# Substitutions in a minibinder against ribosomal protein L13

The starting design was a 71-residue, three-helix minibinder that laid helices 1 and 3 against ribosomal protein L13 from Basidiomycota. All structures and effects on binding described here were computed, and none was measured.

Target sequence: MSADLDVRLGPIPQHPPKMSSFSSQPIVIDGKGHLLGRLASTIAKQALSGQKVSVVRCEEINVSGSFFRNKLKYHAYLNKRHIVNPKKSGPFHFRAPSRILFKAVRGMIPHKTARGAAAIRRISLYEGVPPAQDKVKKMVVPSALRVLRLKPGRKYATLKRVSHEVGWGYKDVVDRLEEKRKVKGQAYFERKEAARKLRAKAAANVPQNETLAKFGY

Starting binder sequence: MNEDIITYLLGIRAELEDGDGSVDYRGFARFLRRQGLPDFEPKDPGSPRALEDAADTVDQAIRRLFDELDQ

The two are predicted to dock like this:
């Protein structure tokens, strides 16, 4: 976090990407509707393989199990302390959805090795959709989608709700920003669709002229 | 735009949850000043006090910008 505040939001690679079968550009994943654990394992694998990965809308990630069970689970994480050395603080202070996902991913990466540390640097996680990612194609991970992995009727919770209940202070801010972003996106889509219809209507008028040409006019 | 600045600040606030003190508080303070937001003066950038001051400052900036969002 230097004067170059864009290291996270718009970094320039410090080294040329290696020539390989994977893209040097980040894959941007939409977190909405994905199961936390399955998404985290996919991210960890991709980062260890050298792929840069960004996840947007971490607040919309799902966890299996009821909200009440998940609330208890995440409160328990916040209350852990270092038993061997009680002067050290406990291990977990993560309340934001992006940090909860980060903890899950870090648990799947040997982060104390040079390889693992490099993999963690390839991962960028966000609440909402930052402007740098707003116009980028977002991908999904079908193996992690809740609707494909959980039987109908199974309980789940959103990270947004869990984070709010364990002390994350920004649910309202993210909700409002996402509302505004969706309104702008819908307005753009409607304008684009109206233009498409107008072009289609103009094109339909041209076949009248072609029909007359068929008859020798 | 305030929406873009808020989104950036949300990311910073999330990273401050680590509590490890590696954050470049001086670069961050300069960013806040350029935006006309409350800033802070970190004296010991790795200390618990500096972390609390940074978190408080980011919280105030987010709430100020959010309150202004529909102005």
């Amino acid at each position: 976090m230097s004067a170059d505040l864009d290291v996270r939001l718009g970094p320039i690679p410090q080294h040329p990407p290696k020539m390989s079968s994977f893209s040097s550009q980040p894959i941007v994943i939409d977190g909405k509707g994905h199961l936390l654990g399955r998404l985290a394992s996919t991210i960890a694998k991709q980062a260890l393989s050298g792929q840069k990965v960004s996840v947007v809308r971490c607040e919309e990630i799902n966890v299996s199990g009821s909200f009440f069970r998940n609330k208890l689970k995440y409160h328990a994480y916040l209350n852990k302390r270092h038993i061997v050395n009680p002067k050290k603080s406990g291990p977990f202070h993560f309340r934001a959805p992006s940090r909860i996902l980060f903890k899950a991913v870090r648990g799947m990466i040997p982060h104390k090795t040079a390889r693992g540390a490099a993999a963690i640097r390839r991962i960028s996680l966000y609440e909402g959709v930052p402007p740098a990612q707003d116009k980028v194609k977002k991908m999904v991970v079908p193996s992690a989608l809740r609707v494909l992995r959980l039987k109908p009727g199974r309980k789940y919770a959103t990270l947004k709700r869990v984070s709010h209940e364990v002390g994350w202070g920004y649910k309202d801010v993210v909700d409002r920003l996402e509302e505004k972003r969706k309104v702008k996106g819908q307005a753009y889509f409607e304008r684009k669709e109206a233009a498409r219809k107008l072009r289609a209507k103009a094109a339909a008028n041209v076949p009248q002229n072609e029909t007359l040409a068929k008859f020798g006019y | 735009m305030n929406e873009d600045i808020i989104t950036y600040l949300l990311g910073i606030r999330a990273e401050l949850e680590d509590g490890d003190g590696s954050v470049d508080y001086r670069g961050f303070a300069r960013f806040l000043r350029r935006q006309g937001l409350p800033d802070f003066e970190p004296k010991d950038p790795g200390s618990p006090r500096a972390l609390e001051d940074a978190a408080d400052t980011v919280d105030q900036a987010i709430r100020r910008l959010f309150d202004e969002l529909d102005q």

At the centre of the interface, binder Ile6, Leu10, Ile62 and Phe66 covered a largely nonpolar patch around target Tyr170, Val173 and Leu177. On one side, binder Glu17 and Asp18 met the target segment from Phe94 to Arg99. On the other, binder Glu3 and Asp70 formed salt bridges with a basic stretch comprising target Arg176, Lys180 and Lys184. Each binder mutant was made from, and compared with, the current lead, initially the starting design.

## The faces of helices 1 and 3

The first mutant combined Tyr8Met, at a helix 1 residue that grazed target Leu5, with Ile62Met, where helix 3 rested on target Tyr170 and Val173. It was less likely to bind, by the model. Met62 retained only Tyr170, and the binder shifted, bringing its Leu10 against target Val173 and Val174. Branched isoleucine may have filled this site better than flexible methionine, although neither substitution was tested alone.

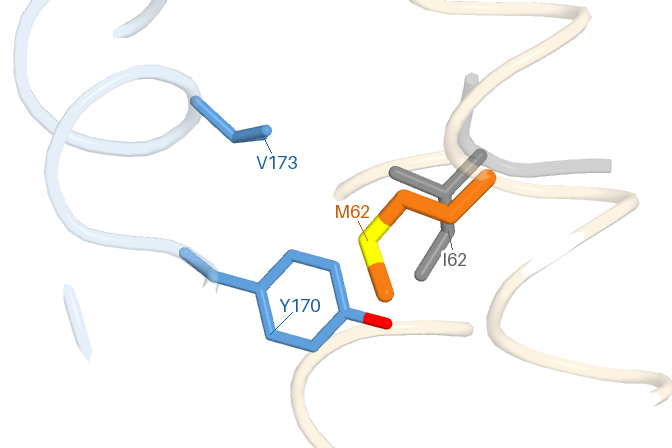
Ile62Met beside target Tyr170 and Val173, with the old side chain gray, the new one orange and target residues blue. Each close-up shows one of several predicted models, with close polar atoms joined by dashes; the text follows the consensus of the predictions, so the two can differ.

Asp18Ser changed a loop residue that touched target Phe94 and paired with Arg99, while Phe66Met replaced a helix 3 ring lying against target Asp172, Val173 and Arg176. The pair was predicted to be severely damaging. The binder could not be placed reliably, perhaps because a salt bridge and a broad packing surface were removed together.

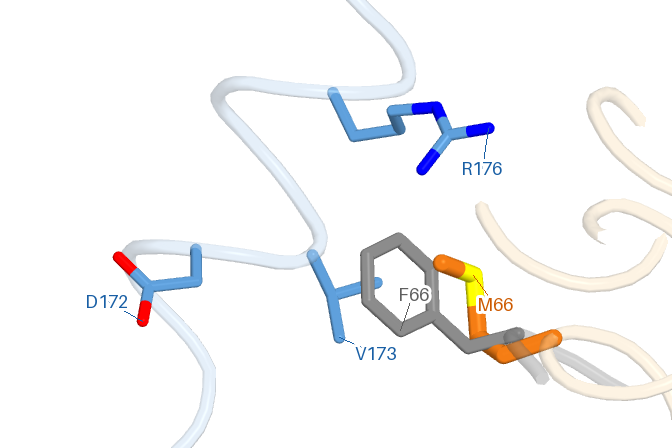
Phe66Met with target Asp172, Val173 and Arg176.

Leu10Phe and Leu69Arg replaced leucines that contacted target Tyr170 and Lys180, respectively. By the model, binding became far less likely, and no dependable arrangement emerged. A larger ring may have crowded the central patch, or the arginine may have been repelled by the target's basic stretch.

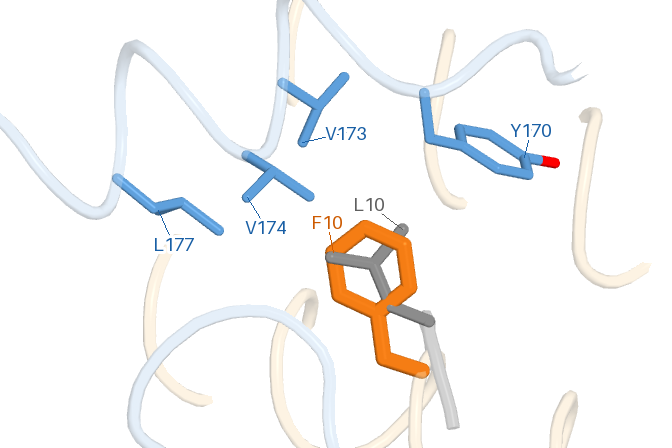
Leu10Phe among target Tyr170, Val173, Val174 and Leu177.

Glu17Val altered a helix 1 residue that lay along target Phe94 to Ala96 and hydrogen-bonded to the backbone of Arg95 and Ala96. Its partner, Phe66Leu, removed the ring beside target Val173 and Arg176. The predicted damage was large, and the binder's position was left uncertain. Valine's side chain cannot form hydrogen bonds and leucine offers less surface than phenylalanine, so either could have contributed.

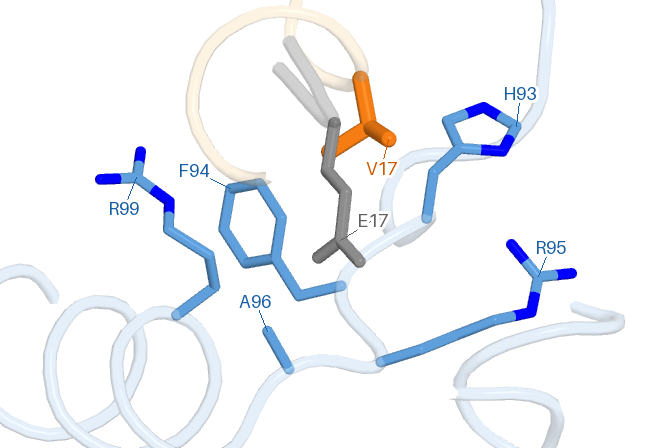
Glu17Val, laid onto the earlier design's pose, with target His93, Phe94, Arg95, Ala96 and Arg99.

Phe31Arg, at a helix 2 position without lasting target contact, accompanied Arg63Glu. Binder Arg63 had leaned on target Tyr170, hydrogen-bonded to the Gly169 backbone and formed a salt bridge with Asp172. This mutant was predicted to be damaging. Glu63 kept none of those interactions, and binder Ile62 lost target Val173. Placing an acid near Asp172 was a plausible cause, though losing Phe31 might also have disturbed the binder's fold.

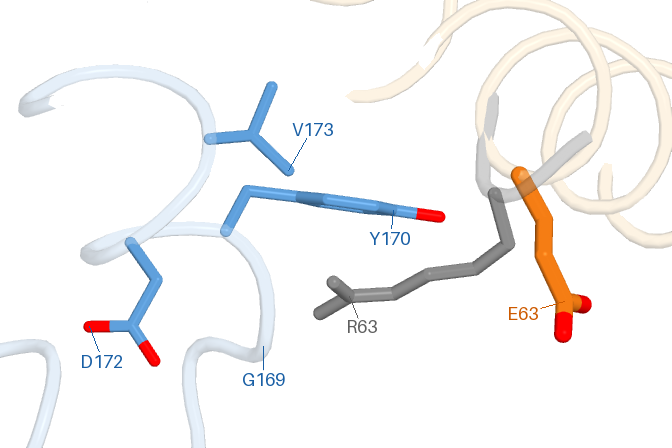
Arg63Glu near target Gly169, Tyr170, Asp172 and Val173.

Pro48Arg and Leu51Arg lay early in helix 3, where neither original residue consistently reached the target. The mutant was more likely to bind, by the model, and became the current lead, carrying both arginines forward. Arg48 only brushed target Ser89 and Arg51 found no stable partner, so the contacts did not explain the gain.

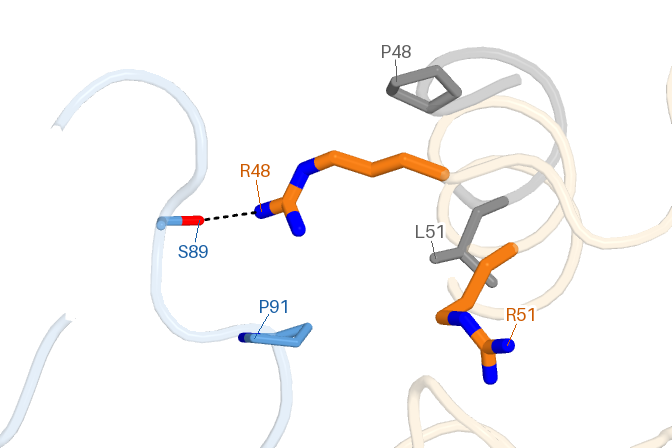
Pro48Arg and Leu51Arg with target Ser89 and Pro91.

## Along helix 1 and the adjoining loop

Thr7Tyr enlarged a helix 1 residue resting on target Pro130, while Phe66Met again replaced the ring against target Asp172, Val173 and Arg176. The combination was predicted to be tolerated, with no clear change, and was not kept. Tyr7 spread across target Gly128 to Pro131 and Leu177. Met66 touched target Val173, Arg176 and Leu177, and its backbone hydrogen-bonded to Arg176. A gain at one position may have offset a loss at the other.

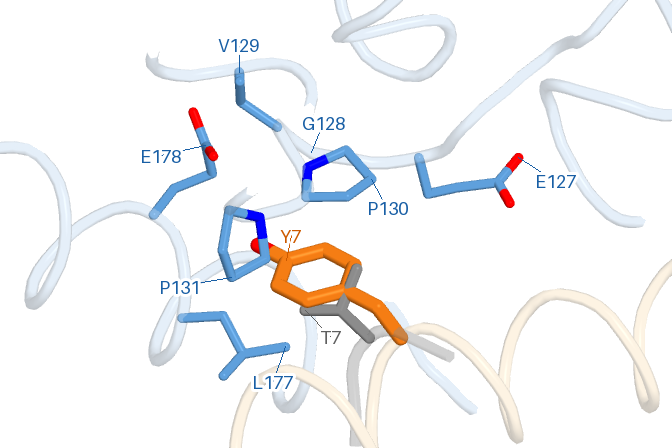
Thr7Tyr beside target Glu127 to Pro131, Leu177 and Glu178.

Phe66Met was next paired with Glu15Arg, at a helix 1 residue lightly touching target His15 and Arg99. The model made this mutant much less likely to bind. Arg15 sat near the similarly charged target Arg99, and in the shifted complex binder Glu3 lost its salt bridge to target Lys180. Charge repulsion probably added to any cost of removing the Phe66 ring.

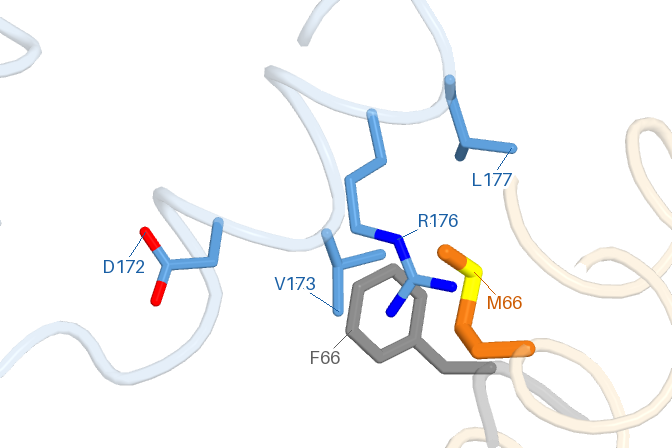
Phe66Met with target Asp172, Val173, Arg176 and Leu177.

Tyr8Asn removed a ring that, in the current lead, lay against target Pro13 and His15, and Glu17Ala removed the carboxylate holding the backbone of target Arg95 and Ala96. Together they were predicted to be damaging. Asn8 disengaged, while the binder moved so that Ala17 met target His93 and hydrogen-bonded to it through its own backbone. That contact apparently could not replace those of glutamate.

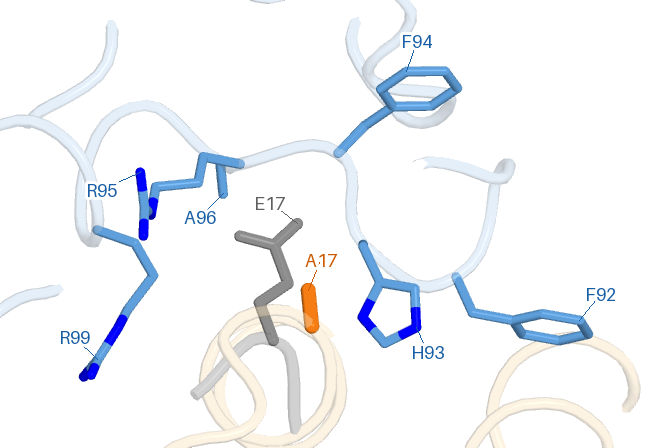
Glu17Ala alongside target Phe92 to Ala96 and Arg99.

Asp4Leu changed a helix 1 residue touching target Ile12 and Pro131, and Arg26His changed a helix 2 residue off the interface. Binding was less likely, by the model. Leu4 kept only Pro131 as the binder repositioned. Extra hydrophobicity seemed to offer little at this edge, though an indirect effect of His26 could not be excluded.

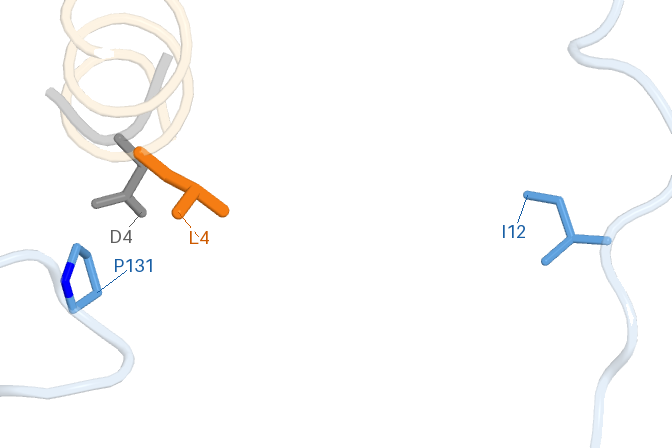
Asp4Leu next to target Ile12 and Pro131.

Glu17Tyr put a ring in place of the glutamate bonded to the target backbone, and Gly19Val added bulk where the following loop skimmed target Phe92. The prediction was strongly damaging. In the displaced binder, Tyr17 made only glancing contact with Phe92, and Val19 made none that persisted. Lost hydrogen bonds were a likely reason, possibly compounded by a less flexible loop.

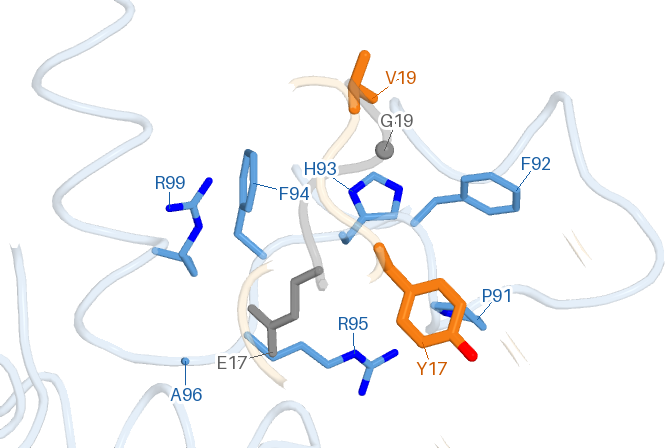
Glu17Tyr and Gly19Val with target Pro91 to Ala96 and Arg99.

## The rim of the central patch and the periphery

Arg34Tyr, at a noncontacting helix 2 position, came with Arg63Met, which removed the charged group engaging target Gly169 and Asp172. This mutant was less likely to bind, by the model. Met63 merely grazed target Tyr170 and Val173, and binder Phe66 lost target Asp172. Taken with Arg63Glu, this suggested that the site favored arginine's positive charge and hydrogen-bond donors over length alone.

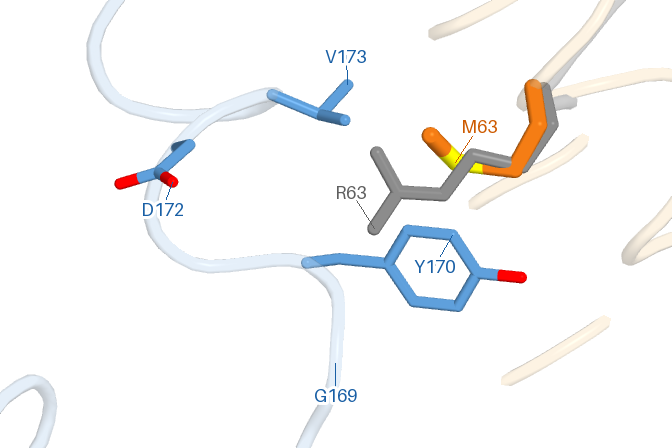
Arg63Met near target Gly169, Tyr170, Asp172 and Val173.

Tyr8Lys replaced the ring against target Pro13 and His15, while Gly46Asp altered a loop residue with no regular target partner. The pair was predicted to be roughly neutral, and the current lead stood. Neither new side chain held on to the target, implying that the contacts of binder Tyr8 were dispensable and that the earlier losses involving it owed more to the accompanying substitutions.

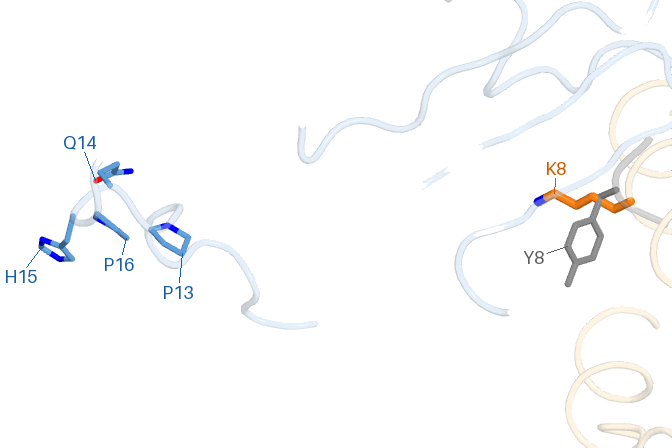
Tyr8Lys with target Pro13, Gln14, His15 and Pro16.

In helix 3, Arg48Tyr changed the residue brushing target Ser89, and Asp59Trp replaced an aspartate hydrogen-bonded to target Tyr170. By the model, the mutant was far less likely to bind. No trustworthy placement was obtained. Tryptophan may have both broken the hydrogen bond and crowded Tyr170, but its effect could not be separated from that of Tyr48.

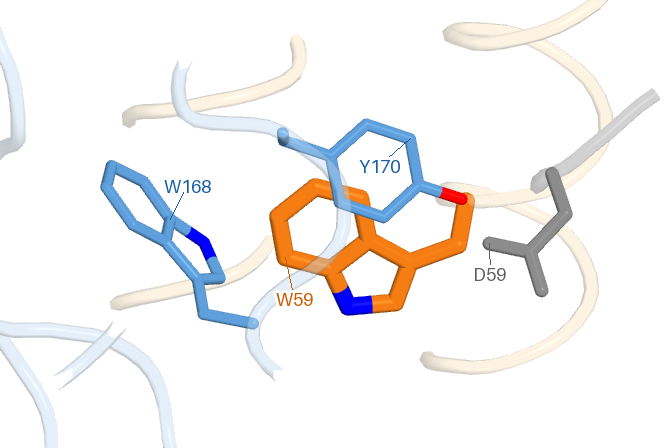
Asp59Trp beside target Trp168 and Tyr170.

## The flanks of the interface

Glu15Gly removed a side chain in faint contact with target His15 and Arg99, and Glu17Trp replaced the one bonded to the backbone of target Arg95 and Ala96. Heavy damage was predicted. The binder shifted, with Gly15 out of contact and Trp17 lying against target His93 and Phe94 and hydrogen-bonding to His93. The ring was probably a poor substitute for the carboxylate, and glycine may have weakened helix 1.

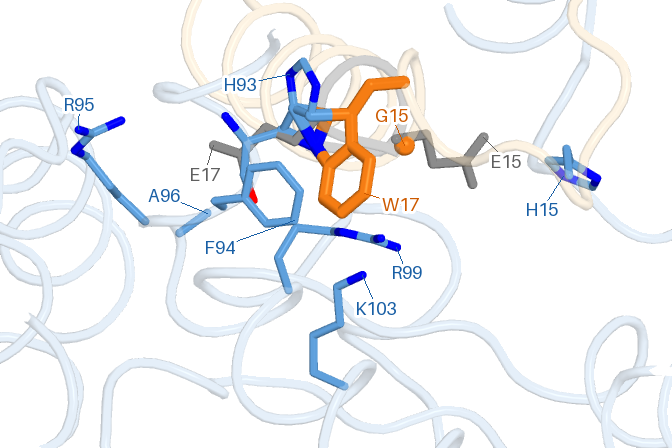
Glu17Trp and Glu15Gly with target His15, His93 to Ala96, Arg99 and Lys103.

Pro45Leu, at a loop position off the interface, was combined with Phe66Met at the ring covering target Asp172, Val173 and Arg176. The modelled likelihood of binding fell sharply. Met66 retained Val173 and Arg176, but the binder moved, its Arg63 losing target Gly169 and Tyr170 and its Glu3 losing the salt bridge to target Lys180. Repeated losses with different partners pointed toward a preference for phenylalanine at position 66, without isolating it.

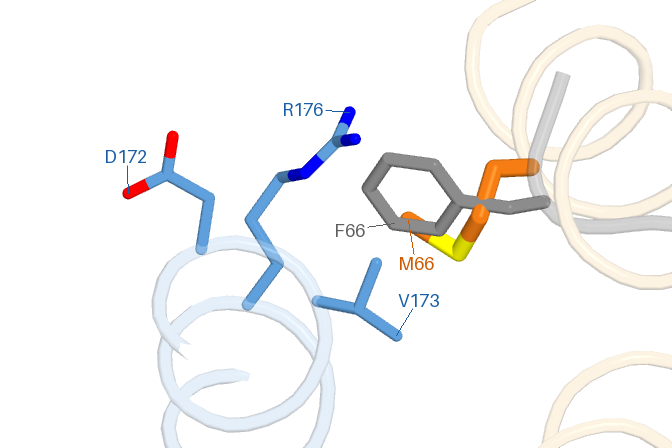
Phe66Met against target Asp172, Val173 and Arg176.

Met1Leu changed the binder's first residue, which rested on target Ile12, and Leu69Glu changed a helix 3 residue in marginal contact with target Leu177 and Lys180. The mutant was predicted to be damaging. Glu69 gained a salt bridge to Lys180, but Leu1 disengaged and binder Phe66 lost target Asp172. An ion pair at the edge, where water competes, may have been too weak to compensate.

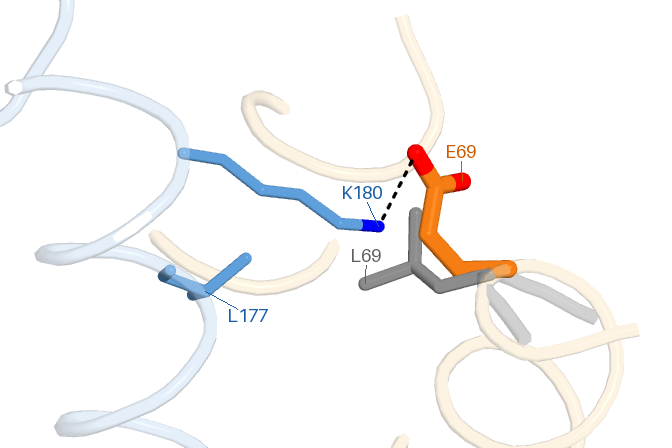
Leu69Glu near target Leu177 and Lys180.

Thr7Tyr, at the threonine touching target Pro130, was paired with Asp39Pro, at a loop position lacking stable target contact. This mutant was predicted to be advantageous, and both substitutions were kept. The binder shifted, and its Arg63 no longer leaned on target Tyr170. Tyr7 covered target Gly128 to Pro131 and Leu177 and hydrogen-bonded to the Val129 backbone. The ring plausibly helped by spanning a target loop and helix, this time with binder Phe66 intact, although Pro39 may also have contributed.

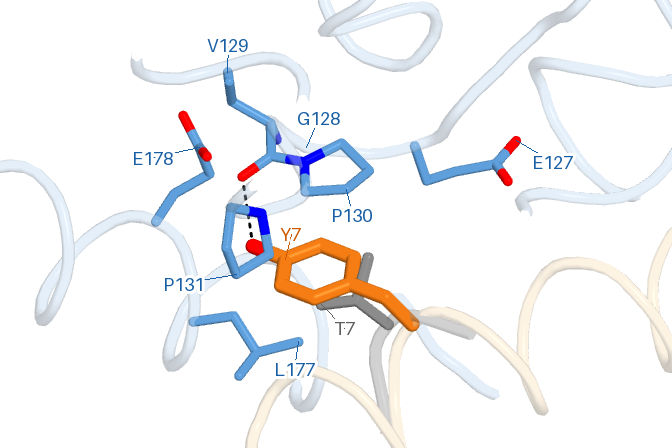
Thr7Tyr among target Glu127 to Pro131, Leu177 and Glu178.

## The whole interface

The best design carried Thr7Tyr, Asp39Pro, Pro48Arg and Leu51Arg. By the model, it was more likely to bind than the starting design, and its interface was predicted with confidence.

Final binder sequence: MNEDIIYYLLGIRAELEDGDGSVDYRGFARFLRRQGLPPFEPKDPGSRRAREDAADTVDQAIRRLFDELDQ

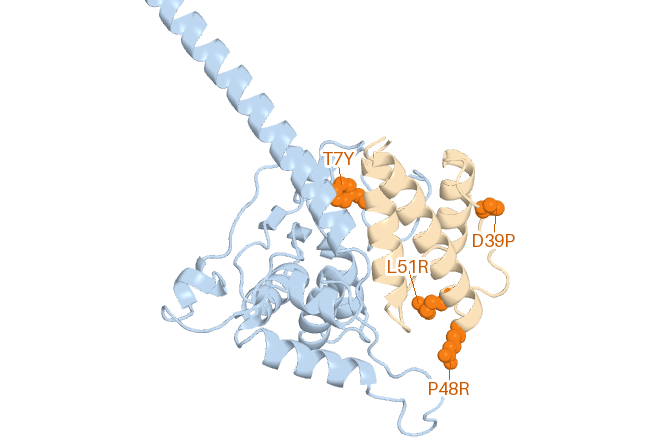
The final complex, with the target pale blue, the binder pale orange and side chains that differ from the start as orange spheres.

The predictions favored a binder that covered target Tyr170 and Val173 with aliphatic Leu10 and Ile62 and aromatic Phe66, and extended that surface with Tyr7 to the target loop around Pro130. Around this core they favored closely matched polar groups: binder Glu17 for the backbone of target Arg95 and Ala96, binder Asp18 for target Arg99 and Arg106, binder Asp59 for target Tyr170, and binder Arg63 for target Gly169 and Asp172. Binder Glu3 and Asp70 complemented target Lys184 and Arg176 but were never varied.

Because substitutions came in pairs, these preferences remained inferences. The predictions argued against nonpolar or aromatic residues at binder position 17, smaller or more flexible ones at 66, added bulk at 10 or 59, loss of the positive charge at 63, and new positive charge facing target Arg99 or Lys180. They favored adding contacts while preserving the existing hydrogen bonds and central packing.